# Side-chain recognition at a strand and helix of 3-dehydroquinate dehydratase 2

The site on 3-dehydroquinate dehydratase 2 posed a problem of mixed chemistry. A β-strand offered backbone groups for hydrogen bonding, while a nearby helix and loops placed nonpolar side chains among charged and polar ones. A partner for such a surface has to cover hydrocarbon while compensating the polar groups that it takes away from water.

Target sequence: MSLFTILNGPNLNLLGQRQPEIYGYETLADVEADCRAIAEAAGHELFFAQSNREYELIDWIHEARGKSAGIVINPGAFTHTSVAILDALNAFEAPVIEVHISNIHKREVFRHHSYVSTRAEGVIAGLGIEGYGVALRHLINLFSRSS

Starting minibinder, 74 residues: GIVLIIPDTPRKRKKMKEMAEKLRSEYKDDVEEVETEDKKLGDRPRLVLIIDYKENPKEQAKREIRELIFELLN

Predicted structure:
């Protein structure tokens, strides 16, 4: 048994309300419920949180150190701007997977500057909300292999 | 579309090549284009897989491709 961490950056609290033709109608609470079911079925705990505040994301990454077996992070707009979040993730010593729900310029997502990508073990973009579950299952598999 | 970035290891490179071939041949009715490229993020070598769907891809195909992505990651 271990803890896994899923963190969500700015504006993701509006998922399901904003631009549903692009992002769908499922909410972040729906994502949390799905991911909690995945973690619990595998015998693990989940910390799931969202903030519009950079410092809260940083503090949660710090709290994950030594406790969490991996982080799934959708940094929202902080993807492109936050060296501070990158530095926090570099201090976290387990795997990190970066996720994005959608991409207006599909083939250019990996070409946009992302600070987090230089730390992340992998990036999943364009799978909608299913990207969270895929990332989490991958982290759980990595944990199983390493233990 | 979908963008996937993964570590560049011999096993992952082989699996990505096989997946790209499968997508181009078995999913051609739903997939417009599959691109692969090498990339370096920091000093870490990465593989990039880009999948562009055709208009109105079948929902079954999208579910199958999602599972192929999970298999590639692992």
């Amino acid at each position: 048994m271990s803890l896994f961490t899923i963190l969500n950056g700015p504006n993701l609290n509006l998922l399901g309300q904003r631009q549903p033709e692009i992002y769908g109608y499922e909410t972040l609470a729906d994502v949390e419920a799905d991911c909690r079911a995945i973690a619990e079925a595998a015998g693990h705990e989940l910390f799931f949180a969202q903030s519009n505040r950079e410092y809260e994301l940083i503090d949660w990454i710090h709290e994950a150190r030594g406790k969490s077996a991996g982080i799934v992070i959708n940094p929202g707009a902080f993807t492109h701007t936050s060296v501070a979040i990158l530095d926090a993730l570099n201090a976290f010593e387990a795997p990190v997977i970066e996720v994005h729900i959608s991409n207006i310029h599909k083939r250019e997502v990996f070409r946009h500057h992302s600070y987090v990508s230089t730390r992340a073990e992998g990036v999943i973009a364009g799978l909608g909300i299913e990207g969270y579950g895929v990332a989490l299952r991958h982290l759980i598999n990595l944990f199983s292999r390493s233990s | 579309g979908i963008v996937l970035i993964i570590p560049d290891t011999p096993r992952k490179r082989k699996k990505m090549k096989e997946m790209a071939e499968k997508l181009r041949s078995e999913y051609k009715d739903d997939v417009e284009e599959v691109e692969t490229e090498d990339k370096k993020l920091g000093d870490r070598p990465r593989l990039v897989l880009i999948i562009d769907y055709k208009e109105n891809p079948k929902e079954q195909a999208k579910r199958e491709i999602r599972e192929l992505i999970f298999e590639l990651l692992n």

All structures and binding effects described here were predicted by computation, and none is an experimental observation.

In the starting model, the binder's first strand paired with the target's backbone at Val123 and Ala125. Its second helix lay along target residues from Leu127 to Arg145, and arginines on its third strand reached the stretch from Thr118 to Glu121. Each variant was made from the best design so far, called the reference, and compared with it. All changes were in the binder.

## 1. Ile6Ser

Ile6Ser, in the first strand, scored far below the starting design. The isoleucine had only grazed the target's Glu121, yet with serine the binder could not be placed reliably on the target. So slight a contact does not explain the loss. Isoleucine favors β-structure and may have supported the binder's own fold in a way that small, polar serine could not.

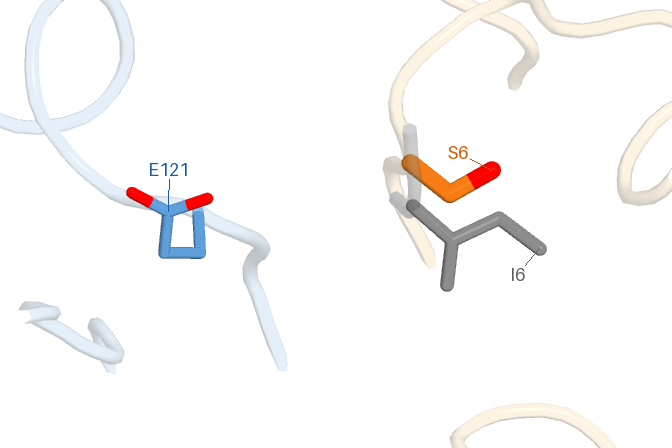
Ile6Ser near the target's Glu121, with the old side chain in gray, the new one in orange and target residues in blue. In every panel, a dashed line is a polar contact in that particular model; the discussion ignores those that don't recur across predictions.

## 2. Arg44Glu

Arg44Glu, a charge reversal in the third strand, was predicted to impair binding. Arginine had donated hydrogen bonds to the target's backbone at Thr118, Arg119 and Ala120, rested against Arg119 and formed a salt bridge with Glu121. Glutamate held no lasting contact, probably because a carboxylate cannot donate to backbone carbonyls and would be repelled by Glu121.

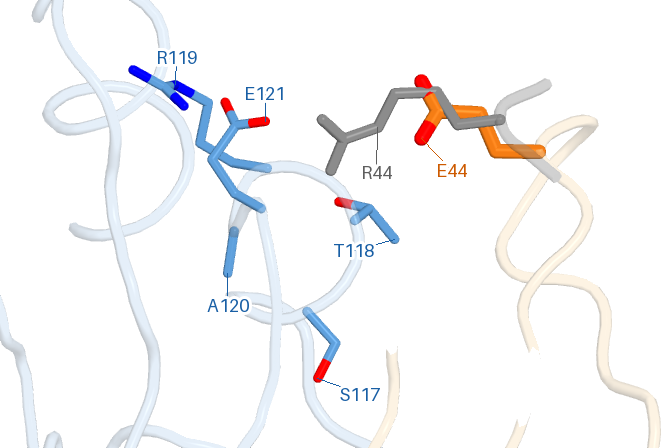
Arg44Glu beside the target segment from Ser117 to Glu121.

## 3. Phe70Arg

The predicted effect of Phe70Arg, in the second helix, was strongly negative. The phenyl ring had lain against the target's Arg137, whereas the variant gave no dependable model of the complex. A likely cause was the loss of nonpolar surface together with the arrival of a positive charge opposite another arginine.

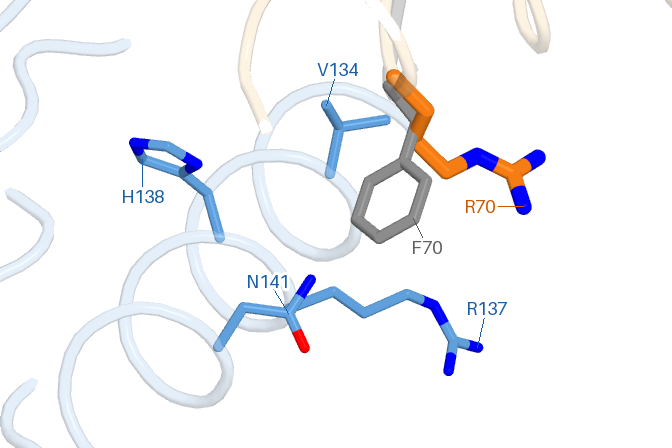
Phe70Arg with the target's Val134, Arg137, His138 and Asn141.

## 4. Leu73Met

Leu73Met, near the end of the second helix, ranked higher than the starting design and became the reference. Leucine had touched the target's His138. Methionine kept that contact and also reached Ile97 and Ile124 on the target's strands, although the binder's Leu4 lost its own contact with Ile124. The longer, unbranched thioether side chain apparently suited a nonpolar patch beyond the reach of Leu73.

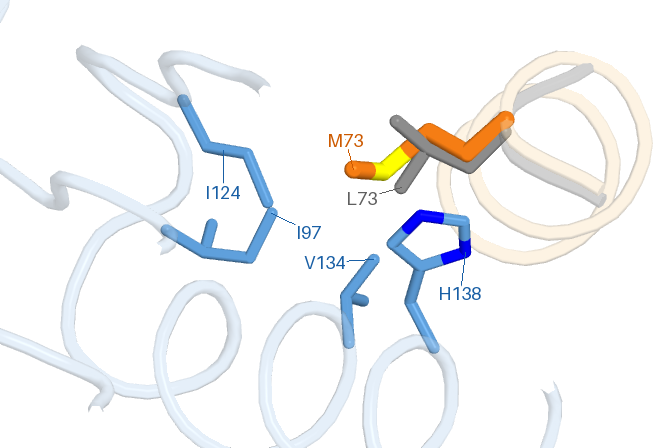
Leu73Met among the target's Ile97, Ile124, Val134 and His138.

## 5. Ile2Val

Ile2Val, at the start of the first strand, scored about level with the reference and was not retained. Valine, shorter by one carbon, met the target's Leu127 as isoleucine had, which suggested that the extra carbon contributed little. Elsewhere, a backbone hydrogen bond from the binder's Asn74 to the target's Arg145 disappeared without evident cost.

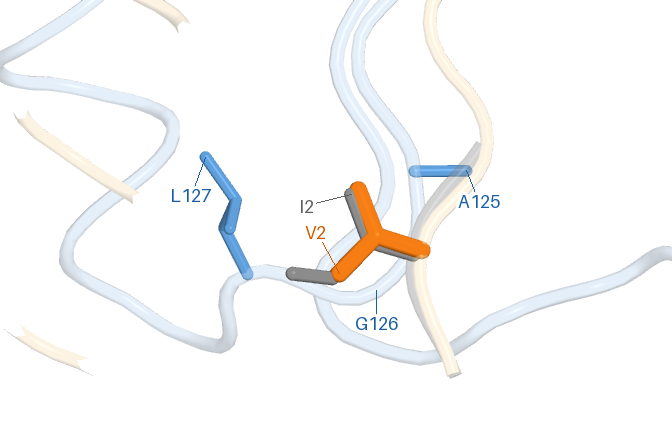
Ile2Val next to the target's Ala125, Gly126 and Leu127.

## 6. Ile5Tyr

Ile5Tyr ranked lower than the reference. In the paired first strand, isoleucine had made both a backbone hydrogen bond and a side-chain contact with the target's Val123. Tyrosine preserved these, leaned on the target's His105 and hydrogen-bonded to it. The added contacts brought no net benefit, perhaps because compact, β-branched isoleucine fitted the strand pairing better than a large ring.

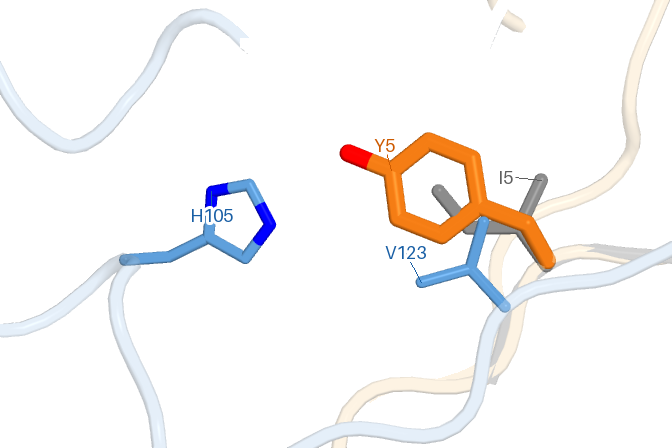
Ile5Tyr with the target's His105 and Val123.

## 7. Ile2Met

Ile2Met left predicted binding essentially unchanged, and the reference stood. Methionine maintained the contact with the target's Leu127 and extended to the adjacent Gly126. Taken with the valine result, this suggested that the position accepted nonpolar side chains of different length and branching.

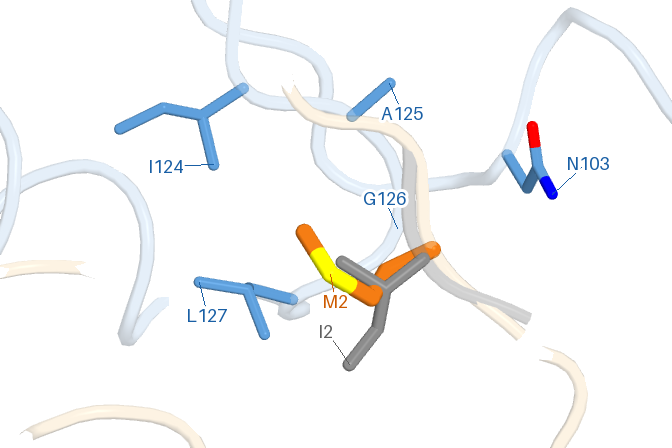
Ile2Met near the target's Asn103 and the segment from Ile124 to Leu127.

## 8. Pro7Arg

Pro7Arg, in the first strand, was predicted to impair binding severely. Proline had made only marginal contact with the target's Glu121, while arginine formed a salt bridge with it, so the contacts did not account for the result. Proline restricts the backbone, and its removal may have cost more in local shape than an ion pair could repay.

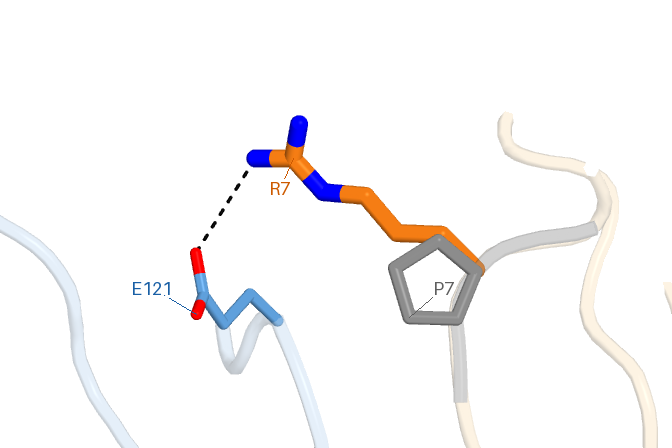
Pro7Arg beside the target's Glu121.

## 9. Arg44Lys

The predicted effect of Arg44Lys was neutral, and arginine was kept. In the reference, it hydrogen-bonded to the target's backbone at Arg119 and Ala120 and paired with Glu121, while lying against the like-charged Arg119. Lysine made only a hydrogen bond to the backbone of Thr118. Since glutamate had fared worse, a positively charged donor seemed to matter more here than any particular set of bonds.

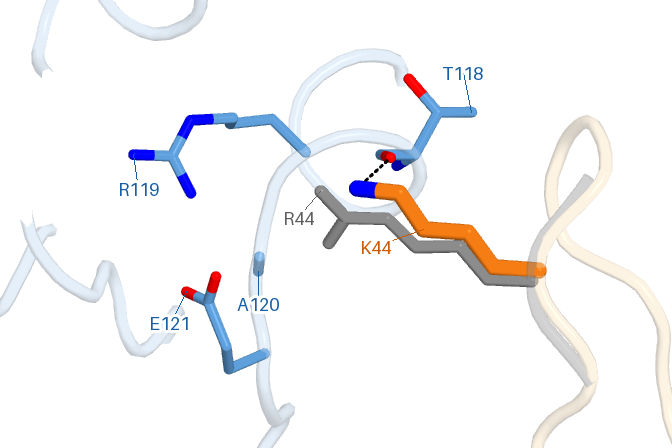
Arg44Lys with the target's Thr118, Arg119, Ala120 and Glu121.

## 10. Asn74Leu

At the binder's C-terminus, Asn74Leu scored far below the reference. Leucine retained the contact with the target's Asn141 and the backbone hydrogen bond to Arg145, but it lost the hydrogen bond to His138. The two side chains are similar in size, which pointed to the polar amide as the important feature.

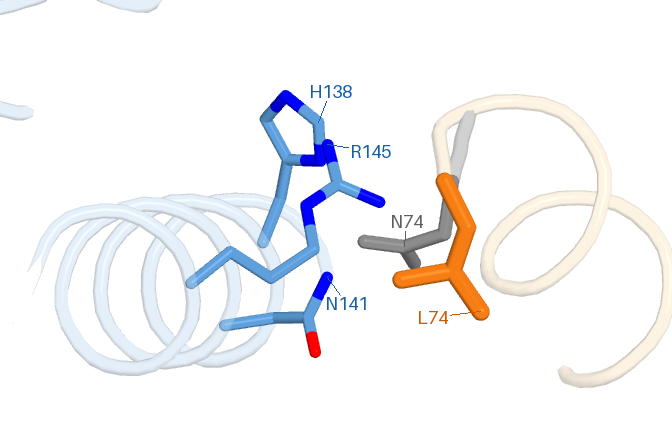
Asn74Leu with the target's His138, Asn141 and Arg145.

## 11. Arg66Lys

Arg66Lys, in the second helix, ranked much lower. Like arginine, lysine lay against the target's Leu127 and Glu130, and it even added a salt bridge to Glu130. The binder's Ile69, however, lost contact with Leu127. Positive charge alone was evidently insufficient, and arginine's length and flat guanidinium group may have helped to seat the helix.

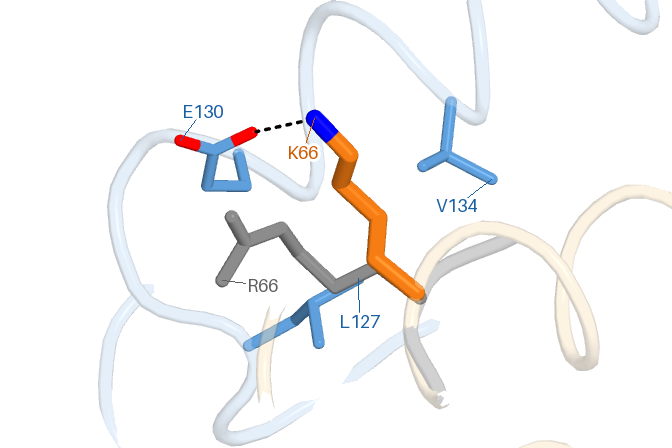
Arg66Lys facing the target's Leu127, Glu130 and Val134.

## 12. Ile5Phe

Ile5Phe had a negative predicted effect. The backbone hydrogen bond and side-chain contact with the target's Val123 survived, and the binder's Leu4 regained contact with the target's Ile124, so no missing interaction explained the decline. As tyrosine had behaved similarly, its hydroxyl was unlikely to have been the difficulty at this position.

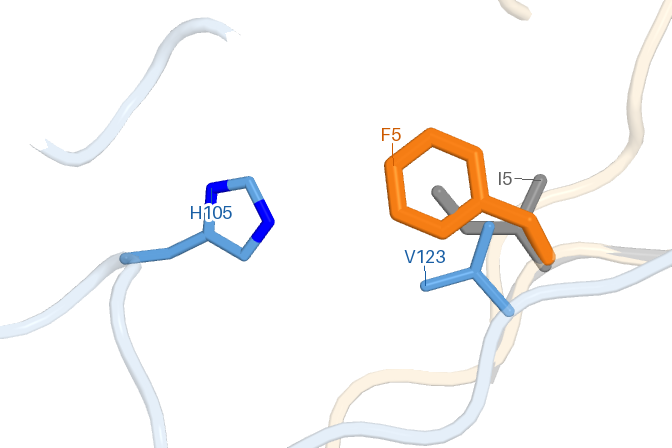
Ile5Phe beside the target's His105 and Val123.

## 13. Ile5Leu

Ile5Leu, an exchange of isomers, scored far below the reference. Again the interactions with the target's Val123 persisted and the binder's Leu4 met the target's Ile124, leaving no explanation in the contacts. Bulk could not be the common cause, because leucine fared worse than either aromatic residue. All three replacements lacked isoleucine's β-branch, which may have steadied the strand in its pairing conformation.

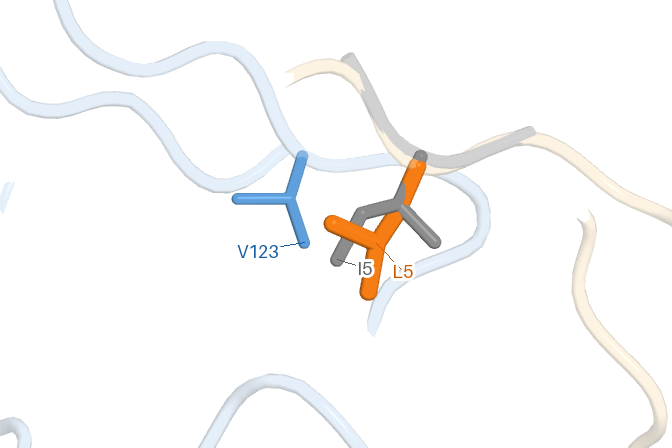
Ile5Leu opposite the target's Val123.

## 14. Phe70Leu

Phe70Leu was predicted to improve binding and was carried forward with Met73 as the new reference. Where phenylalanine had touched only the target's Arg137, leucine lay against Val134, Arg137 and His138. The smaller aliphatic group seemed to settle between turns of the target helix more readily than a rigid ring, while keeping the nonpolar character that arginine had lacked.

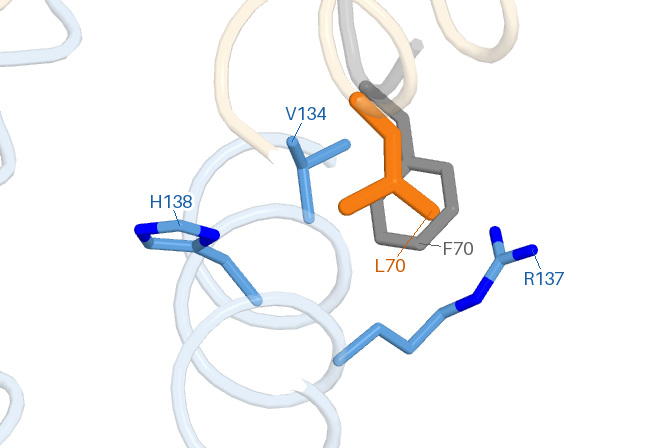
Phe70Leu with the target's Val134, Arg137 and His138.

## 15. Asn74Ile

Asn74Ile ranked far lower than the new reference. The hydrogen bonds to the target's His138 and Arg145 vanished, and isoleucine merely brushed Arg137, Asn141 and Arg145. The disturbance extended along the binder's helix: Glu67 lost its salt bridge to the target's Arg137, Leu70 parted from His138, and Met73 from Ile97.

A contact between the binder's Leu4 and the target's Ile124 and a backbone hydrogen bond from Met73 to His138 did not compensate. As with leucine, the result suggested that the amide of Asn74 anchored this end of the binder.

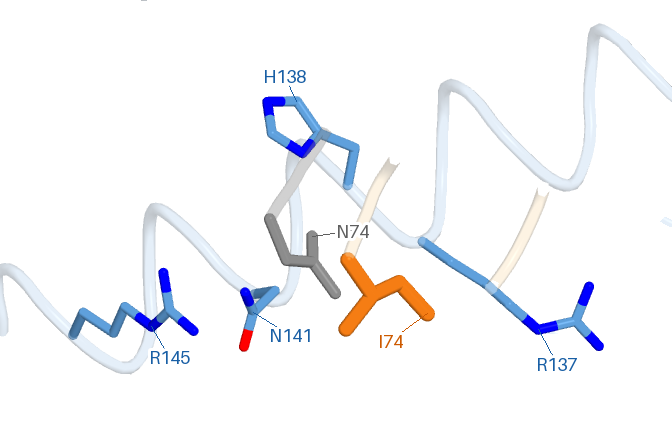
Asn74Ile near the target's Arg137, His138, Asn141 and Arg145.

## 16. Ile69Trp

For Ile69Trp, in the second helix, the predicted effect was large and negative. Tryptophan gave up isoleucine's contact with the target's Leu127 and reached Ile124, Val134 and His138 instead. The binder's Met73 lost contact with the target's Ile97, and Asn74 lost its hydrogen bond to His138. The indole probably crowded a surface that neighboring binder residues already occupied. Farther away, the binder's Arg44 approached the target's like-charged Arg119, while the binder's Arg11 withdrew from Arg145.

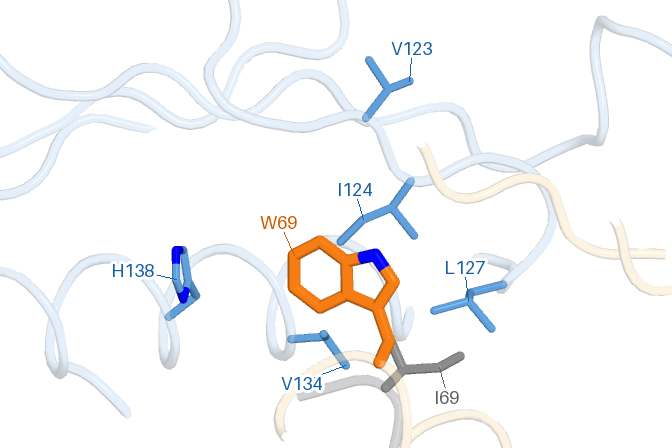
Ile69Trp among the target's Val123, Ile124, Leu127, Val134 and His138.

## 17. Arg66Tyr

Arg66Tyr was predicted to impair binding greatly. In this reference, arginine spanned the target's Leu127, Glu130 and Val134, but tyrosine missed Leu127. The rest of the interface shifted as it had with Asn74Ile, making the same gains and losing the links from the binder's Glu67, Leu70 and Met73 to the target's Arg137, His138 and Ile97, respectively. This again suggested that position 66 influenced the seating of the whole helix.

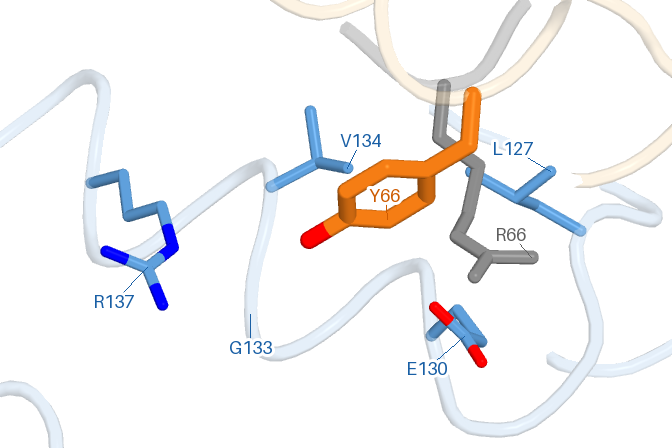
Arg66Tyr with the target's Leu127, Glu130, Gly133, Val134 and Arg137.

## 18. Arg66Trp

Arg66Trp scored below the reference. Tryptophan stayed against the target's Leu127 and Glu130 but lost Val134. The penalty was milder than for lysine or tyrosine, possibly because the binder's other contacts were left intact. None of these replacements offered arginine's combination of reach, flexibility and a planar charged tip.

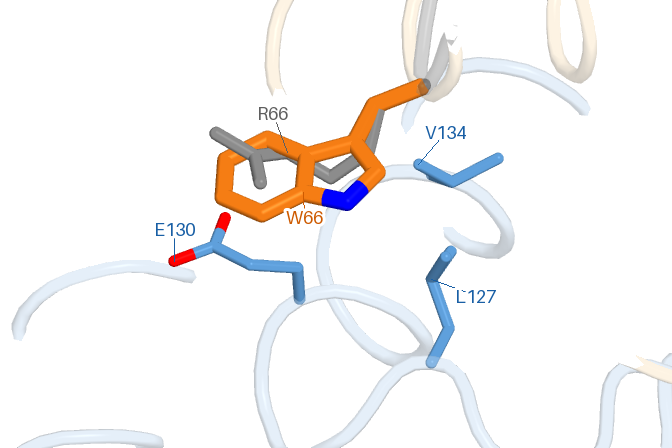
Arg66Trp beside the target's Leu127, Glu130 and Val134.

## The final design and the preferences of the site

The best design carried Phe70Leu + Leu73Met and ranked far higher than the start. Each change had improved predicted binding in a separate step.

Final sequence: GIVLIIPDTPRKRKKMKEMAEKLRSEYKDDVEEVETEDKKLGDRPRLVLIIDYKENPKEQAKREIRELILELMN

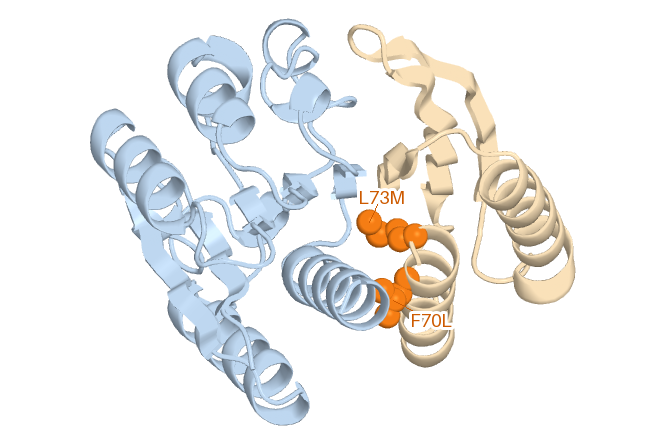
The final complex, with the target in pale blue, the binder in pale orange and the side chains of the binder's Leu70 and Met73 as orange spheres.

The final interface was modelled with confidence. Along the binder's first strand, the predictions favored backbone pairing of Val3 and Ile5 with the target's Ala125 and Val123, and β-branched isoleucine at position 5 over leucine or an aromatic ring. Ile6 and Pro7 appeared worth keeping despite their scant contact with the target. Position 2 accepted isoleucine, valine or methionine against the target's Leu127, and position 44 accepted arginine or lysine as a donor to the target's backbone around Thr118.

On the second helix, the predictions favored arginine at 66 across the target's Leu127, Glu130 and Val134, isoleucine at 69 against Leu127, and leucine at 70 among Val134, Arg137 and His138. They preferred a flexible methionine at 73, reaching the target's Ile97 and Ile124, followed by asparagine at 74, hydrogen-bonded to His138. They disfavored a negative charge at 44, lysine or an aromatic ring at 66, tryptophan at 69, arginine at 70 and an aliphatic residue at 74. Added salt bridges and larger rings were no assurance of better predicted binding, and the gains came from medium-sized nonpolar side chains that met more of the target while leaving the neighboring hydrogen bonds in place.